Mutational analysis of a minibinder against a Thermoprotei DUF393 protein

The site on this DUF393 domain-containing protein from Thermoprotei posed a mixed chemical problem. An isoleucine-rich helical surface lay beside lysines, arginines and the target's N-terminus, so a binder had to cover nonpolar side chains while accommodating charged and hydrogen-bonding groups. The starting design was a three-helix minibinder of 90 residues.

Target sequence: MRSVLEVEVKDPAVIETLRSINSPTLFYDNYCRLCYRFAKAIWKLSRGRIAVVGMYSKEAGWLRSLMDLKTFSSVSWFVVPGKDIIYGGRSSIIPIVKEILIGLVKGGGNEFKDPMPTTCSEILPCGGIKGFIYRTIHILIKSHKVKLLYH

Starting binder sequence: DGGKMAELRALIDEIIGYMNEAMRIMDMMSEASEDDYDYLESLFEEVEMKLYRRLDQFFDVYNKLSSKEMKREIIIELLAKMAEAVAAAL

Computed backbone of the complex, before any changes:
Amino acid sequence: MRSVLEVEVKDPAVIETLRSINSPTLFYDNYCRLCYRFAKAIWKLSRGRIAVVGMYSKEAGWLRSLMDLKTFSSVSWFVVPGKDIIYGGRSSIIPIVKEILIGLVKGGGNEFKDPMPTTCSEILPCGGIKGFIYRTIHILIKSHKVKLLYH
Amino acid sequence: DGGKMAELRALIDEIIGYMNEAMRIMDMMSEASEDDYDYLESLFEEVEMKLYRRLDQFFDVYNKLSSKEMKREIIIELLAKMAEAVAAAL
Repeated sequence: MRSVLEVEVKDPAVIETLRSINSPTLFYDNYCRLCYRFAKAIWKLSRGRIAVVGMYSKEAGWLRSLMDLKTFSSVSWFVVPGKDIIYGGRSSIIPIVKEILIGLVKGGGNEFKDPMPTTCSEILPCGGIKGFIYRTIHILIKSHKVKLLYH
Repeated sequence: DGGKMAELRALIDEIIGYMNEAMRIMDMMSEASEDDYDYLESLFEEVEMKLYRRLDQFFDVYNKLSSKEMKREIIIELLAKMAEAVAAAL
């Protein structure tokens, strides 16, 4: 598990996807009910500025392709348009707060349509106050940055 | 419940201590040489295991509290200290 990962991006499809991202985007664990609630709260607080995408959705496939599954699955990820760094876990807090504050002023047009997960797919407790605290600690003790290297 | 609250507060201090240690080790790994990286990773995993064990103990005692007001109070204390620890590490 590395806290900073440099990734050379060669795949034209991934480069095109990165350039097409117009909104700050939060990639959350879409098999975790608590993670769903956090993502929805962040989207709402930003007045729709922050887009929300499930980590295990088809739409997140390009992000999954950038790193090993263990690292990818360990935290949520945050992508800011025009930045060469993708933030994971604790490193994403400041960028997320910044985008929430911008969203409070400017708003955004992103919709939140994801269905609430019906089951918990994680080993950690995933419900109630216990699940909330475990999940919060699990994500926040980890901090990752993926630095993108273009041709 | 007085004894349990004292035990819960001691567990909170341990939990926050292990959180701070885990975050510090994670930050050290970002600066580590190749020679030190595997050692730091094993230390992080050891601290993580101790942290989760203390969380299990905390909730074992927490669930035995008879007062909803005491349950709310101790959770707010834990959340406040977690927030302080994370803010200091940003």

All structures and outcomes were computed predictions, and none was measured in an assay. Each variant was made from, and compared with, the template, meaning the best design up to that point. Mutations always refer to the binder.

1. M19Y+M26R changed two helix 1 methionines: Met19 lay against target Ile137, and Met26 against target Lys142 and Ser143. In the template, the pair seemed strongly unfavorable to predicted binding and was discarded. Tyr19 reached target Leu140 and Ile141, and Arg26 hydrogen-bonded to the target Ser143 backbone, but binder Met23 and Asp27 lost target Arg90. Extra bulk or positive charge may have displaced the helix.

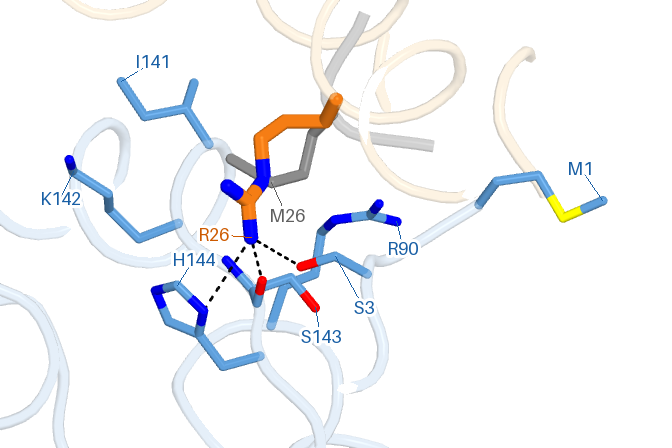
M26R is shown near target Arg90, Lys142 and Ser143, with the old side chain gray, the new one orange and target residues blue. These views use one predicted model apiece and draw its polar contacts as dashes; only those that persist from model to model count as bonds in the text.

2. M19V+F59Y altered Met19, beside target Ile137, and helix 2 Phe59, which touched target Ile129, Lys130, Ile133 and Tyr134. When both entered the binder, predicted affinity fell sharply, and the template stood. Val19 met target Ile141 instead, Tyr59 kept only target Lys130, and binder Met82 lost target Ile133. Poorer nonpolar coverage was a likely cause, although neither mutation was isolated.

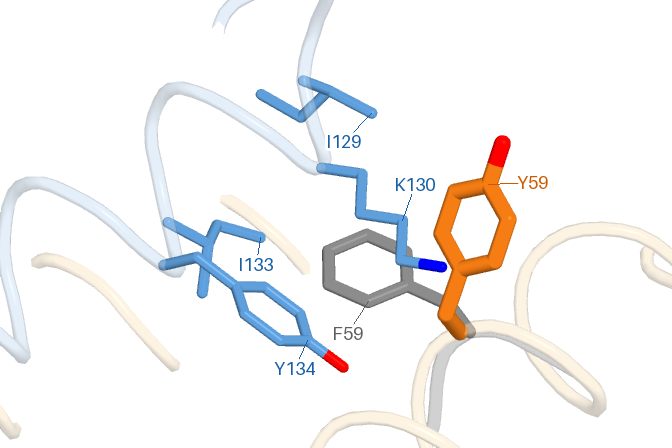
F59Y is shown with target Ile129, Lys130, Ile133 and Tyr134.

3. M26E+F44Y replaced Met26, against target Lys142 and Ser143, and helix 2 Phe44, against target Ile141 and Lys142. The variant was predicted to bind worse and was dropped. Glu26 hydrogen-bonded to target Ser3 and Ser143, and Tyr44 to the target Ile141 backbone. These bonds may not have repaid the loss of packing on that isoleucine by binder positions 23 and 44.

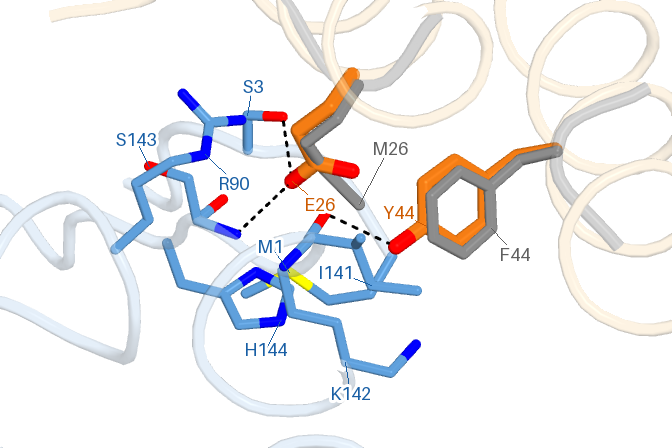
M26E+F44Y is shown with target Ser3, Ile141, Lys142 and Ser143.

4. M26S alone shortened the side chain resting on target Lys142 and Ser143. The variant was computed to be affinity-enhancing and became the template. Ser26 hydrogen-bonded to the target Ser143 backbone. Arg26 and Glu26 had also done so, so serine perhaps benefited from forming this bond without a charge, though their partner mutations clouded the comparison.

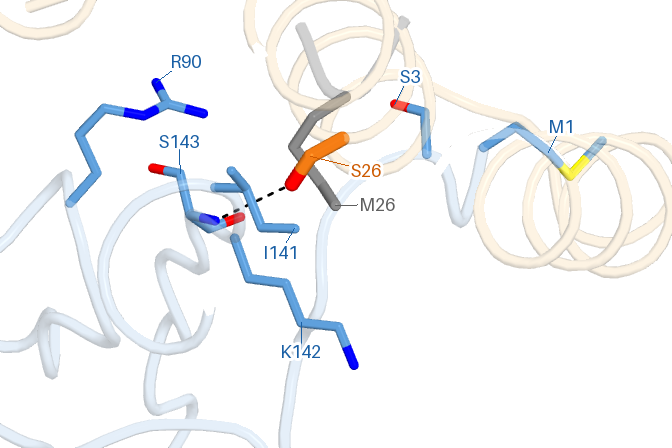
M26S is shown with target Ile141, Lys142 and Ser143.

5. A22S+M23Q changed helix 1 residues that both touched target Ile141, with Met23 also meeting target Arg90. The pair appeared unfavorable to modelled binding and was not kept. Those contacts persisted, and Gln23 added a hydrogen bond to target Arg90, but binder Glu48 lost target Ile141 and binder Tyr52 lost its bond to target His138. Polar groups probably suited the isoleucine's surroundings poorly.

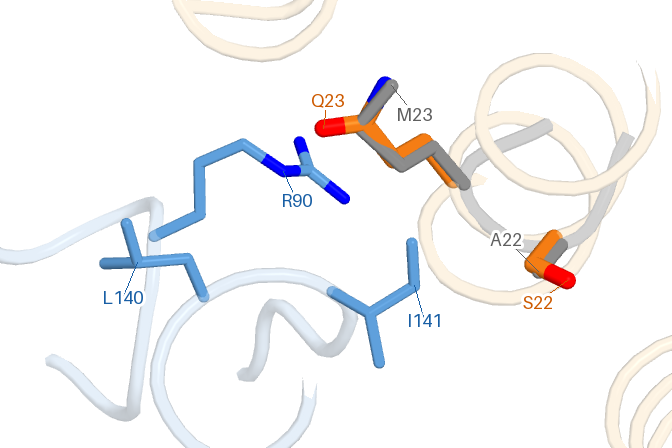
A22S+M23Q is shown with target Arg90, Leu140 and Ile141.

6. S26F+Y37E replaced Ser26, bonded to the target Ser143 backbone, and helix 2 Tyr37, which in this template only grazed target His144. With both in the binder, predicted affinity rose, giving a new template. Phe26 lay against target Met1, Ser3, Lys142, Ser143 and His144, while Glu37 formed a salt bridge with target Arg2. Binder Glu41 also gained a bond to the target Met1 backbone. The ring plausibly helped by spanning two target segments, but the mutations' contributions were not separated.

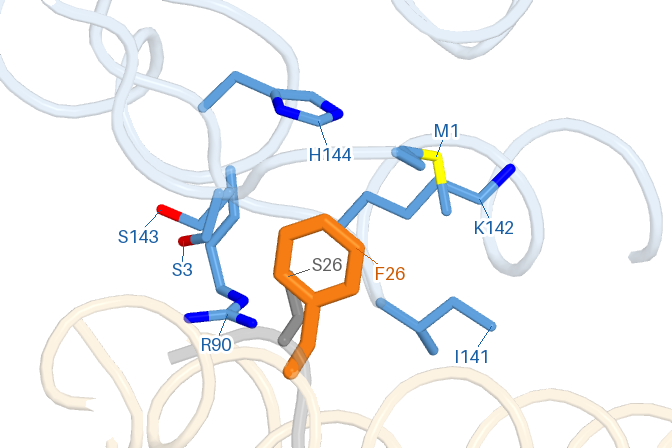
S26F is shown with target Met1, Ser3, Lys142, Ser143 and His144.

7. I15D+E37L changed helix 1 Ile15, in marginal contact with target Ile137, and Glu37, paired with target Arg2. The variant was classed as affinity-preserving in the prediction, and the template stayed. Asp15 had no stable contact, Leu37 rested against target Arg2, and binder Asp56 gained a salt bridge with target Lys130. The lost charge pair was apparently dispensable or compensated.

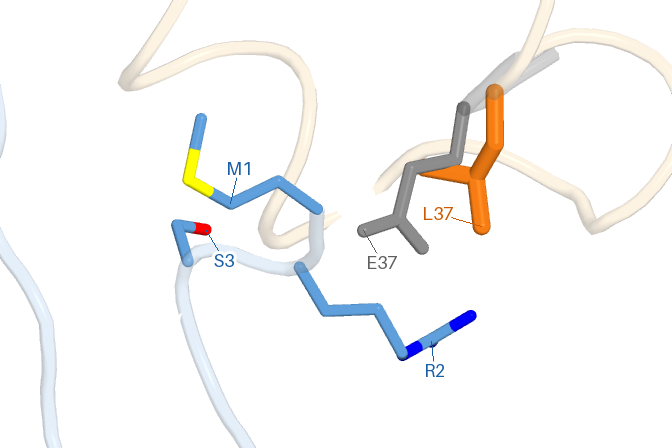
E37L is shown with target Met1, Arg2 and Ser3.

8. Y62K replaced a helix 2 tyrosine that brushed target Ile129. It seemed inconsequential for predicted binding and was not adopted. Lys62 made no persistent target contact, suggesting that this position lay at the margin of the interface.

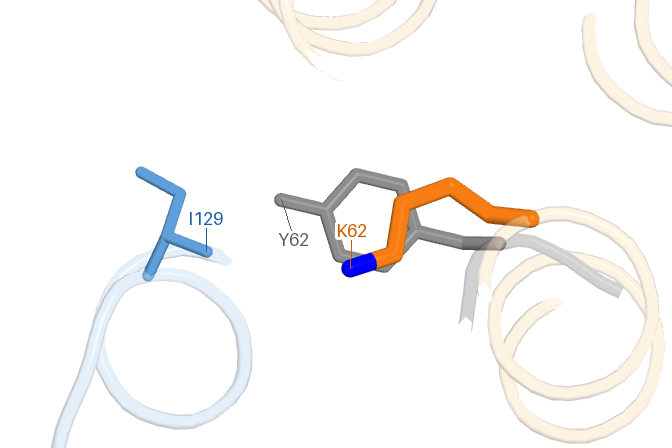
Y62K is shown with target Ile129.

9. E37A removed the carboxylate paired with target Arg2. The variant brought neither gain nor loss in predicted binding, and Glu37 was retained. Ala37 had no lasting target contact, so the salt bridge seemed to contribute little. By inference, the gain in variant 6 owed more to Phe26 or to the removal of Tyr37.

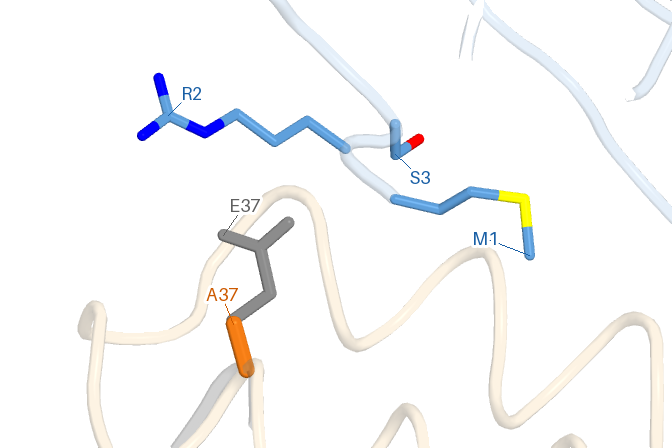
E37A is shown with target Met1, Arg2 and Ser3.

10. S30G+E41F altered helix 1 Ser30, which skimmed target Ser3 and Val4, and helix 2 Glu41, which touched target Met1, bonded to its backbone and paired with target Lys70. When both were introduced, predicted affinity rose, and the variant became the template. Gly30 stayed peripheral, while Phe41 lay against target Met1. Binder Glu37 gained a bond to the target Ser3 backbone and binder Asp38 a salt bridge with target Arg2. A better fit around the target's N-terminus may have outweighed the salt bridges lost at target Lys70, though neither mutation was tested alone.

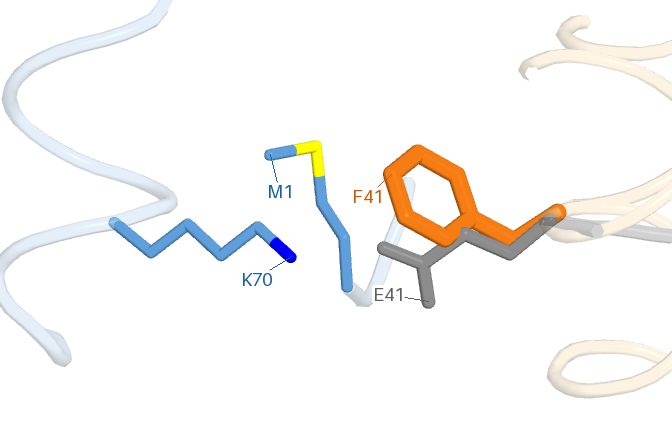
E41F is shown with target Met1 and Lys70.

11. F26L+F44R replaced Phe26, which spanned the target's N-terminus and Lys142 to His144, and Phe44, against target Ile141 and Lys142. The variant was predicted to bind far worse and was dropped. Leu26 touched target Arg90, Lys142 and Ser143 but not the N-terminus, and Arg44 sat near the like charge of target Lys142. Repulsion and lost aromatic packing could both have contributed.

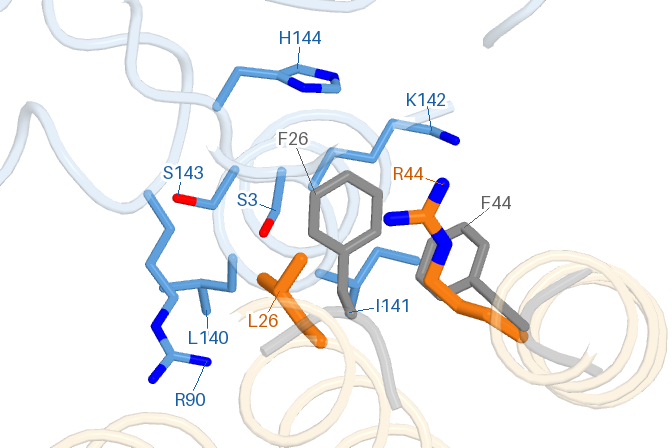
F26L+F44R is shown with target Arg90, Ile141, Lys142 and Ser143.

12. L79V shortened a helix 3 leucine lying against target Phe132 and Ile133. The variant was computed to be affinity-preserving, leaving the template unchanged. Val79 only grazed target Ile133, which suggested that close packing here was not essential.

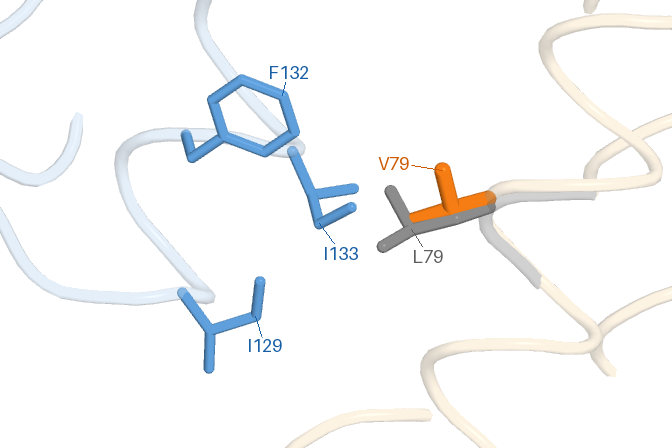
L79V is shown with target Ile129, Phe132 and Ile133.

13. F26A+L90Y changed Phe26, between the target's N-terminus and Lys142 to His144, and the binder's terminal Leu90, against target Arg90, Ile93 and Ile94. The pair seemed highly unfavorable to predicted binding and was rejected. Ala26 scarcely reached the target, and binder Glu37 and Asp38 lost contacts at its N-terminus. Tyr90 bonded to the target Arg90 backbone but lost target Ile93. Removal of the Phe26 ring was a plausible cause, as in variant 11, but was again not isolated.

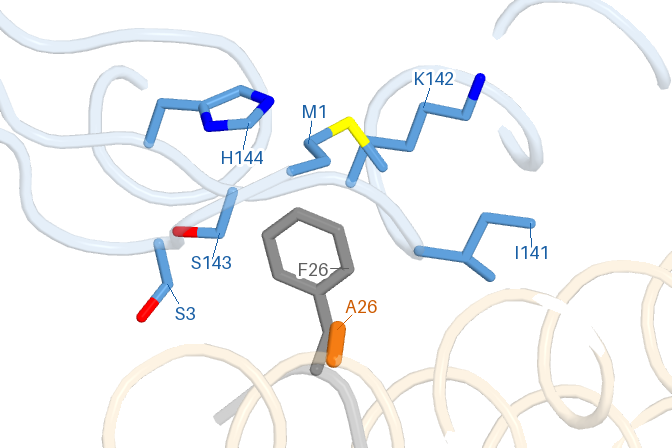
F26A is shown with target Met1, Ser3, Ile141 and Lys142.

14. A89H enlarged a helix 3 residue that touched target Arg90 and made a backbone hydrogen bond with it. With histidine in the binder, predicted affinity held, and the template was kept. His89 preserved both interactions, although binder Leu90 lost contact with that arginine. A backbone bond presumably depended little on the side chain.

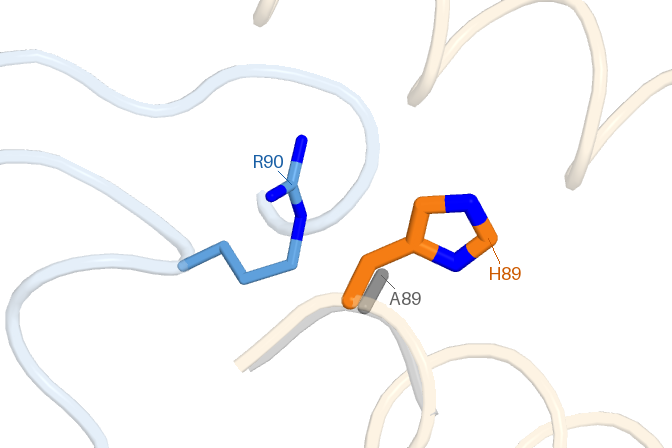
A89H is shown with target Arg90.

15. L79F put a ring in place of the leucine against target Phe132 and Ile133. The variant showed no predicted gain or loss and was not carried forward. Phe79 kept the same partners, and nearby contacts appeared, including binder Phe59 with target Ile129. The contacts did not explain why no gain followed.

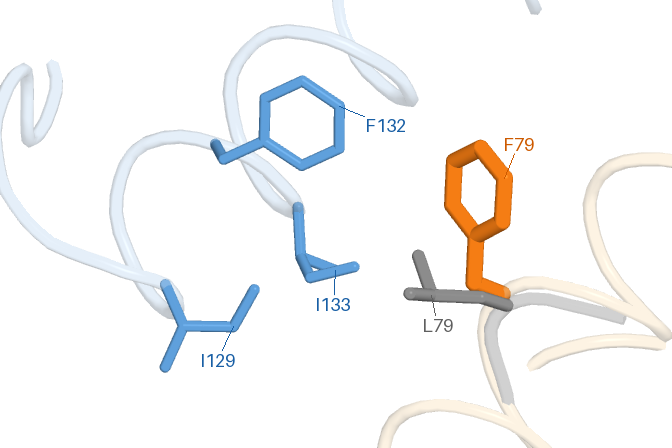
L79F is shown with target Ile129, Phe132 and Ile133.

The best design overall was variant 10, which carried M26F+S30G+Y37E+E41F relative to the start. It was predicted to bind far better than the starting design, with a confidently modelled interface.

Final binder sequence: DGGKMAELRALIDEIIGYMNEAMRIFDMMGEASEDDEDYLFSLFEEVEMKLYRRLDQFFDVYNKLSSKEMKREIIIELLAKMAEAVAAAL

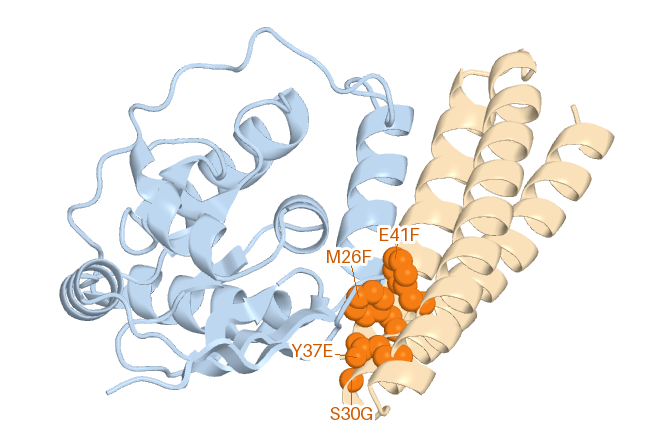
The final complex is shown with the target pale blue, the binder pale orange and side chains that differ from the start as orange spheres.

The predictions favored a nonpolar core over target Ile133, Ile137 and Ile141, supplied by binder Met19, Ala22, Met23, Phe44 and Phe59, alongside the untested Leu51, Leu55, Leu78 and Met82. Near the target's N-terminus, they favored designs with phenylalanine at binder positions 26 and 41, although each arrived with a second mutation, and serine also surpassed methionine at 26. Binder positions 15, 37, 62, 79 and 89 tolerated substitution, with 79 accepting both smaller and larger nonpolar side chains. The predictions disfavored variants that put polar groups into the core, removed the Phe26 ring or placed arginine near target Lys142. Added hydrogen bonds generally did not rescue variants that lost nonpolar packing.